Side-chain replacements in a minibinder against an NTF2 family protein

The target, a nuclear transport factor 2 family protein from Actinomycetes: MTNHESVSLDAAESRFQDALRRNDLEELDGLLHENVRFVGPDGMTIDKATDLAAHRSGSLVFAEVFELQREVQVFDSVGVTRATLRLVGEAGGERLDADLAYTRTWQKLHDTWTIVAAHGSVVPRREQRHPS

The starting binder, 85 residues long: SEEEERIRKQARKVLKRAREKKRKFREKKRRGEPVDREELLGALFFLVLTADGLEELAGEGNPEAREILEEAKETISEATREVRQ

The site on the target runs from the strand and loop residues V39 to I46, through the helix at A49 to S57, to L60, with further patches at A91 to L96 and V122 to R125. The binder lays its second helix across this surface, flanked by its first and third. All structures and outcomes here are computed, not measured in an assay.

Each variant is compared with the parent sequence, meaning the best design so far. From here on, target residues are labelled as such, and all others belong to the binder.

1. The predicted effect of L41P/L49K/E56N/I76S on binding is strongly detrimental. In the parent, L41 lies against target L96 and V122, L49 against target I46 and I76 against target A91, while E56 forms a salt bridge with target R56. The variant cannot be placed reliably on the target. Proline may disrupt helix 2, and lysine puts a charge beside a nonpolar residue, but we cannot separate the four replacements.

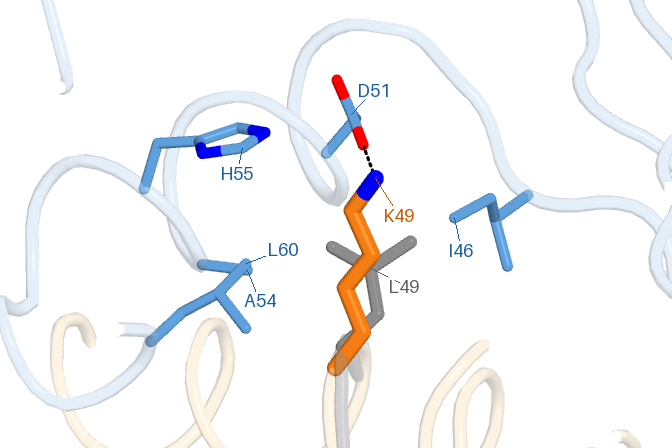
L49K beside target I46, A54 and L60, with the old side chain in gray, the new one in orange and target residues in blue. Throughout, dashed lines are the polar contacts of just the one model drawn; some don't hold up in repeat predictions, and the text doesn't count them.

2. With V48R, modelled engagement of the target wanes sharply. V48 rests on target L60, and with arginine there no dependable complex emerges. A long, charged side chain is apparently hard to accommodate in this parent, which we keep.

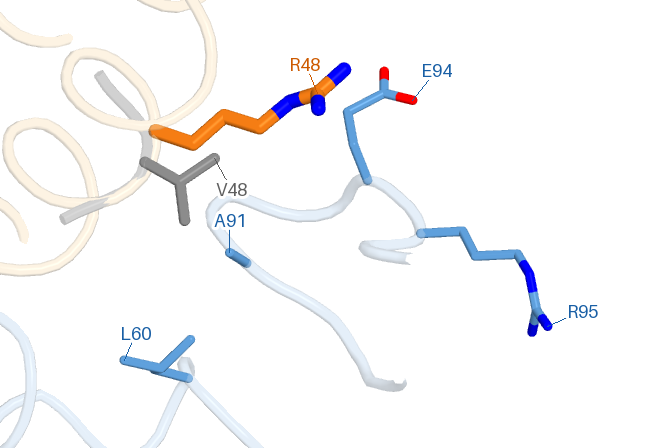
V48R near target L60, A91 and E94.

3. I7M is predicted to enhance affinity. In helix 1, I7 contacts target A49 and T50, whereas methionine only grazes target T50. Elsewhere, Q10 trades its hydrogen bonds with target D47 for one to the backbone of target T45, L49 reaches target L60, and E56 reaches target A53. The local contacts do not explain the gain, though the binder may settle differently. I7M is carried forward.

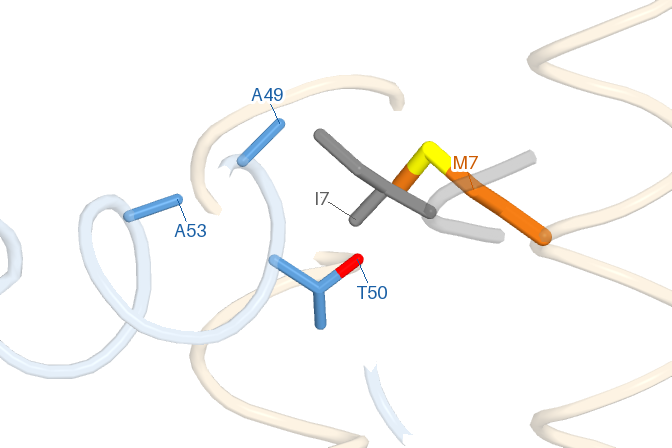
I7M beside target A49, T50 and A53.

4. R17M likely binds more tightly than the parent sequence, by prediction. R17, also in helix 1, forms a salt bridge with target D42 and leans on target M44. Methionine gives up the bridge but lies against target P41, D42 and M44. We can infer that flexible, nonpolar contact is worth more here than the charge pair. R17M joins the parent.

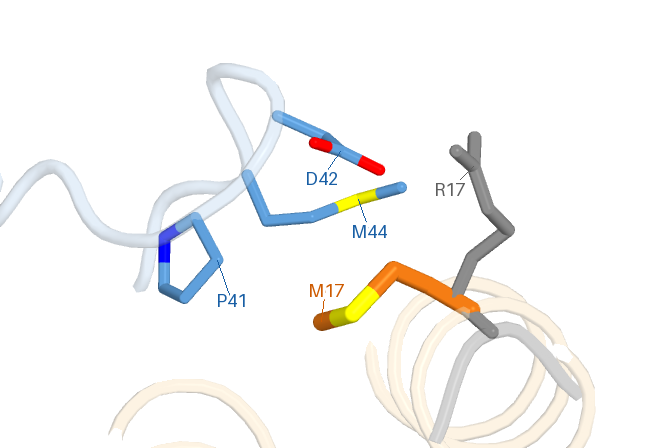
R17M with target P41, D42 and M44.

5. R37L renders the binder far less potent in predicted binding. R37, in helix 2, has no persistent contact with the target, yet the variant yields no trustworthy binding geometry. The contacts offer no explanation, and arginine stays.

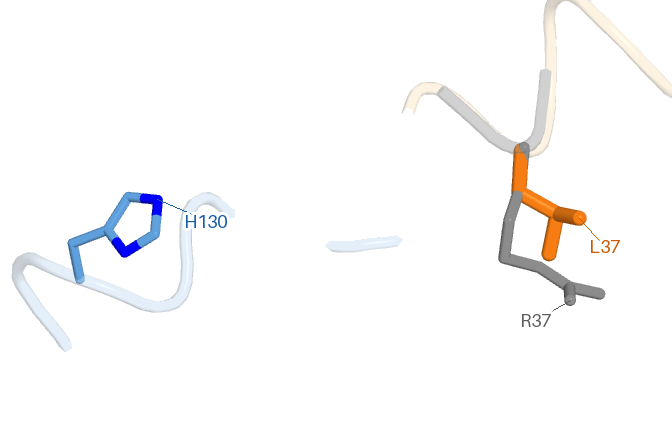
R37L with target H130.

6. K13I/G42Y is expected to leave the binder holding the target much less tightly. In the parent, K13 lies on target M44, and G42 just brushes target P41 and V122. The variant's placement is uncertain. Tyrosine may be too large for the space over glycine, although the shorter, branched isoleucine could also contribute.

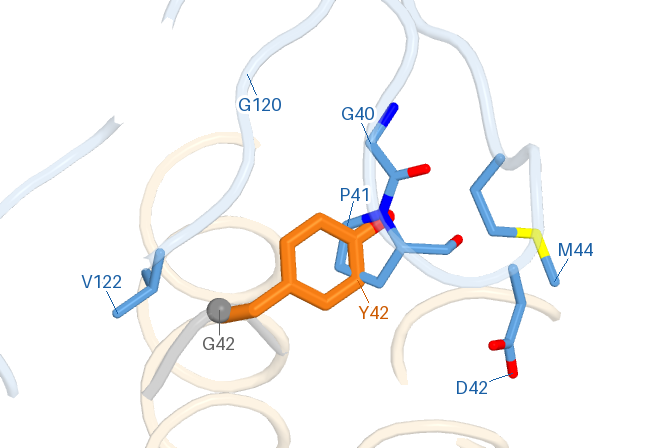
G42Y laid onto the earlier design's pose, near target G40, P41, D42 and V122.

7. The computed effect of V48R/L49F on binding is detrimental. Like the valine before it, R48 makes only glancing contact around target L60 and A91. L49 contacts target I46, A54 and L60, while F49 keeps the first two, loses the third and adds target D51 and H55. Meanwhile, K13, L44 and F46 lose contact with target M44, L96 and V39, respectively. The ring's wider reach seems not to offset these losses, and the parent stands.

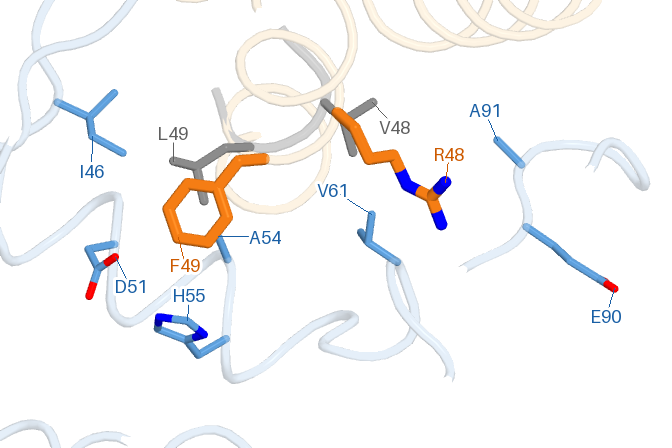
V48R/L49F with target I46, D51, A54, H55, E90 and A91.

8. With A43S/V48R, predicted engagement of the target intensifies. Like alanine, S43 sits lightly against target P41, and it now brushes target D42 too. The binder shifts position, and R48 lies along target G92 and E94, hydrogen bonding to the backbone of the former. F45 gains target L60 and E90, while K21 loses its salt bridge to target D42.

The arginine found in two losing variants now has a polar partner, which suggests that its value depends on how the binder sits. Neither replacement is tested alone on this parent, so they share the credit, and both are carried forward.

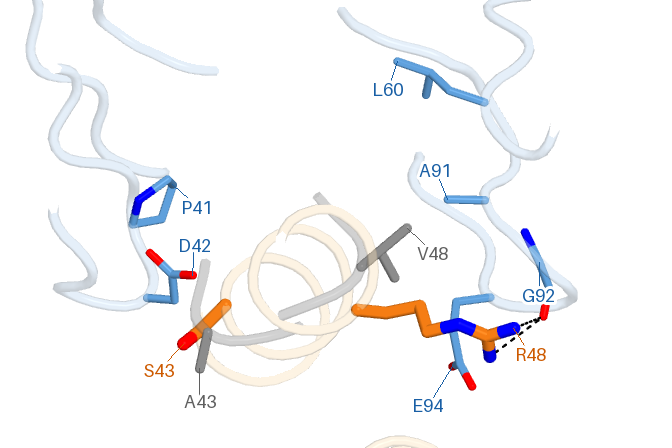
A43S/V48R with target P41, D42, G92 and E94.

9. L49F is predicted to be roughly neutral for affinity. L49 now contacts target A54 and L60, and phenylalanine keeps both while adding target I46 and H55. The ring fits, but more contact does not by itself improve the design. We keep leucine.

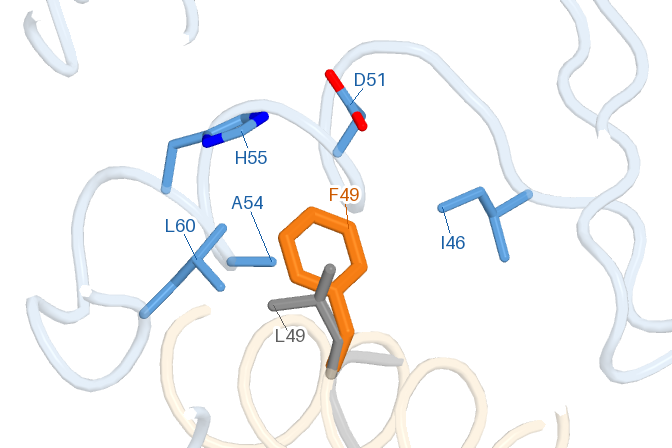
L49F among target I46, A54, H55 and L60.

10. E39R/L49F is computed to be about on par with the parent sequence. E39 rests on target V122, which arginine scarcely reaches, and F49 again spreads along the target helix. K21 recovers its salt bridge, and E38 gains target P124 and a hydrogen bond to the backbone of target R125, but F45 loses target E90 and E94. Gains and losses appear to cancel, and the parent is unchanged.

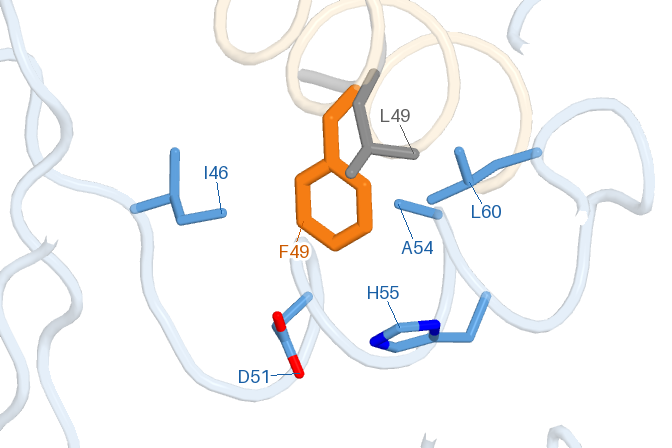
L49F with target I46, D51, A54, H55 and L60.

11. F45L renders the binder much less potent in modelled binding. F45 covers a broad patch that includes target L60, A91, E94 and L96. Leucine touches only target L100, the binder moves, and F46 loses target L96. In this parent, the large ring seems to hold helix 2 in place.

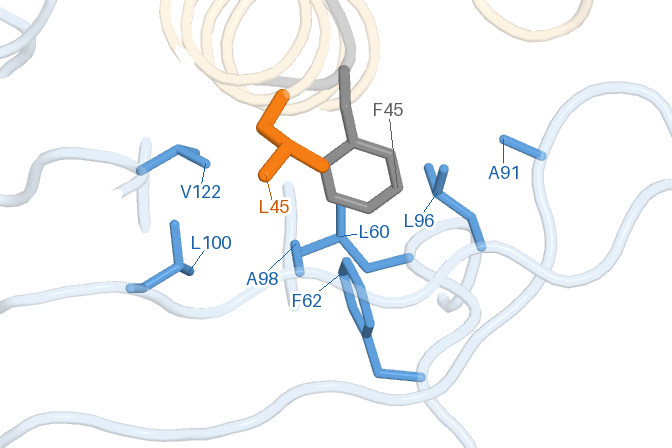
F45L near target L60, A91, L96 and L100.

12. D36E/E39R/F45L/L49F is expected to leave the binder holding the target more tightly. Loop position 36 has no lasting target contact with either acid. Where E39 rests on target V122, R39 hydrogen bonds to that residue's backbone and lies on target P124. L45 keeps only target A91 from the phenylalanine's patch, while F49 extends leucine's reach to target I46, D51 and H55. The K21 salt bridge also returns.

Notice that F45L alone is strongly unfavorable and E39R/L49F is neutral. Perhaps a smaller residue at 45 works once positions 39 and 49 supply other anchors, though we cannot exclude a role for D36E. All four enter the parent.

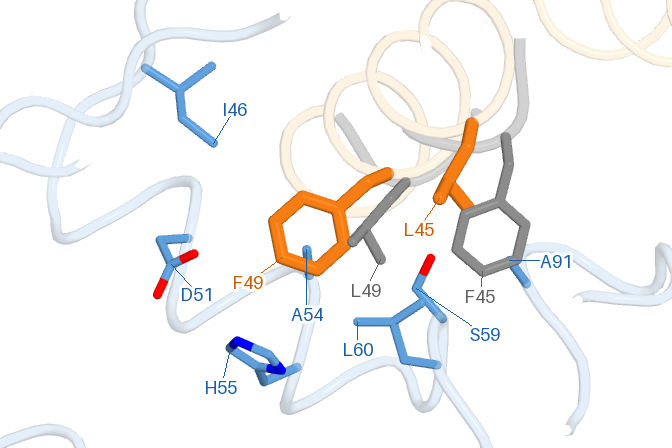
F45L/L49F with target I46, A54, H55, L60 and A91.

13. The predicted effect of M17K/R39Y/L45F/D52S on binding is severely detrimental. K17 keeps methionine's neighbors, target D42 and M44, and F45 contacts target F62 and L96 in place of target A91. Y39 loses arginine's hold on target V122 and P124, and S52 loses aspartate's hydrogen bond to target S59. E38 also releases the backbone of target R125. The missing polar anchors are a plausible cause, but none is isolated.

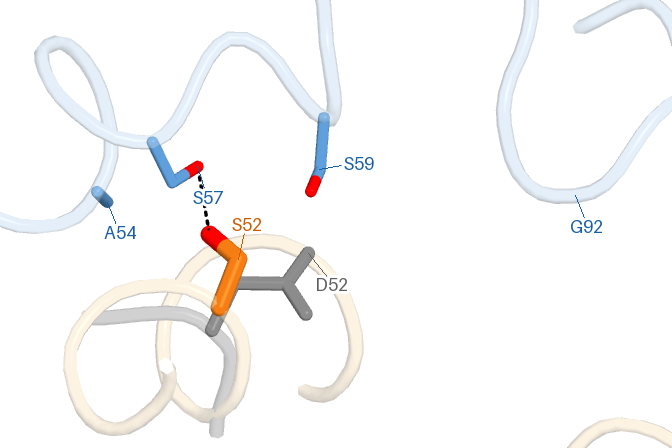
D52S near target A54, S57 and S59.

14. With E38I/L45E/L54V/E56H, computed engagement of the target falls steeply. I38 moves from target P124 to target V122, and its side chain cannot hydrogen bond to the backbone of target R125. E45 places a charge against nonpolar target A91, V54 nearly loses leucine's contact with target T50, and H56 gives up the salt bridge to target R56. The backbone hydrogen bonds made by R39 and R48 vanish too, suggesting that the interface loosens at several points.

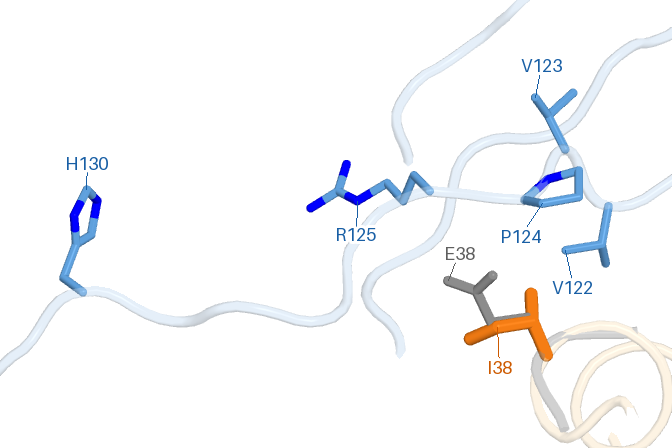
E38I beside target V122, P124 and R125.

15. K13L/M17W/R39V/R84Y is predicted to reduce affinity greatly. W17 adds contact with target P41 and a hydrogen bond to target D42, but L13 slips almost off target M44, and V39 loses arginine's target contacts. In helix 3, Y84 gives up a salt bridge to target E94 and a hydrogen bond to the backbone of target R95. Whatever tryptophan contributes, the other losses seem to outweigh it.

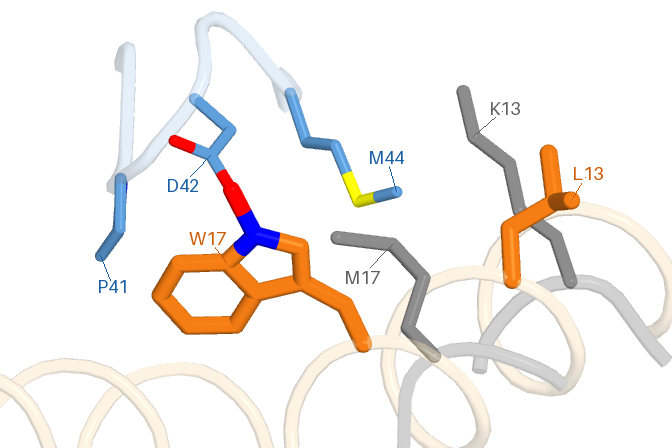
K13L/M17W with target P41, D42 and M44.

16. M17F/E38Y/F49Y/G53R is modelled as far looser than the parent sequence. F17 comes away from target D42 and M44, and Y38 lies on target V122 and P124 without glutamate's hydrogen bond. Y49 retains only target A54 and L60. R53 presses against target A49, T50 and A53, where glycine makes only slight contact. The added bulk may push the binder out of position, consistent with R39 and L45 losing their contacts.

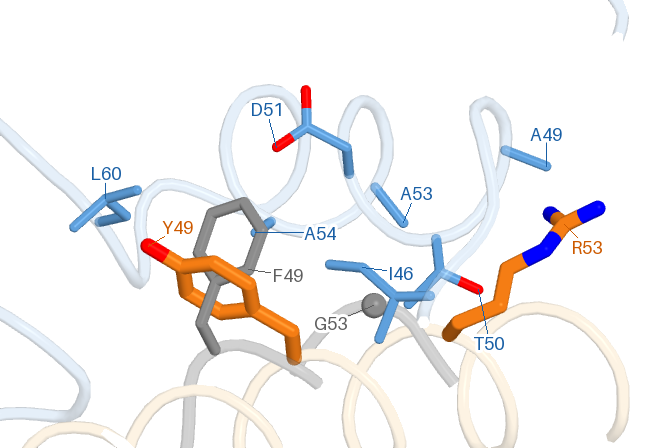
F49Y/G53R near target A49, T50, A53, A54 and L60.

17. V14T/F46I/D52W/E56Q renders the binder far less potent in predicted binding, with no credible arrangement on the target. In the parent, V14 contacts target M44, F46 spans target V39 to P41, M44 and I46, D52 hydrogen bonds to target S59, and E56 pairs with target R56. The variant alters both nonpolar contacts and removes both charges, so the cause cannot be narrowed to one replacement.

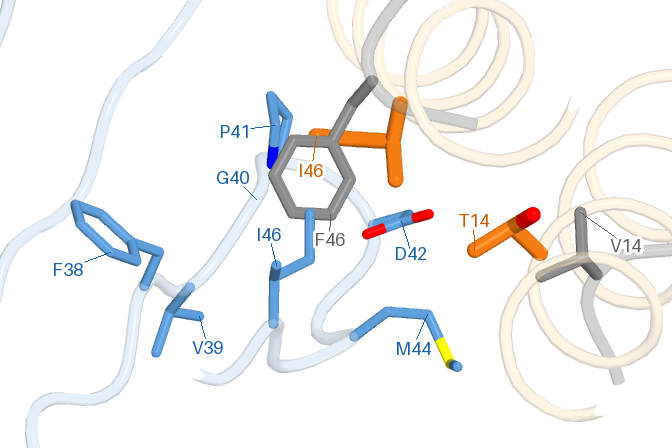
V14T/F46I with target V39, G40, P41, M44 and I46.

The best design overall is variant 12, which carries I7M/R17M/D36E/E39R/A43S/F45L/V48R/L49F. It is predicted to bind far better than the starting binder, and its interface is modelled with confidence.

Its sequence: SEEEERMRKQARKVLKMAREKKRKFREKKRRGEPVERERLLGSLLFLRFTADGLEELAGEGNPEAREILEEAKETISEATREVRQ

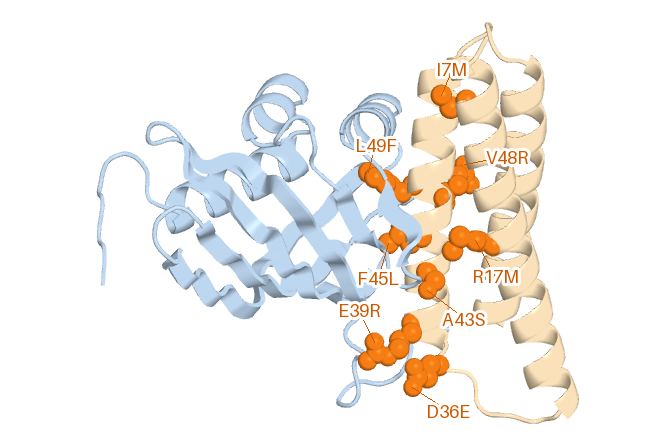
The whole final complex, with the target in pale blue, the binder in pale orange and side chains that differ from the start as orange spheres.

So what does this target want from a binder? The predictions favor nonpolar coverage in the middle of the site: V14 and a flexible M17 on target M44, F46 across target V39 to I46, and leucine or phenylalanine at 49 over target A54 and L60. They also favor methionine at 7, despite its scant contact.

Around that center, the favored design has polar anchors. E38, R39, R48 and R84 hydrogen bond to the backbone of target R125, V122, G92 and R95, respectively. S43 and K21 engage target D42, D52 binds target S59, and E56 and R84 form salt bridges with target R56 and E94. The evidence for these comes mostly from combined replacements, so their individual worth is uncertain.

The predictions argue against leucine at 37 and, more tentatively, against proline in helix 2, bulk at G42 or G53, and stripping several polar anchors at once. Finally, they favor R48 and L45 only in combination with other replacements, so those two should be judged in the sequence that will carry them.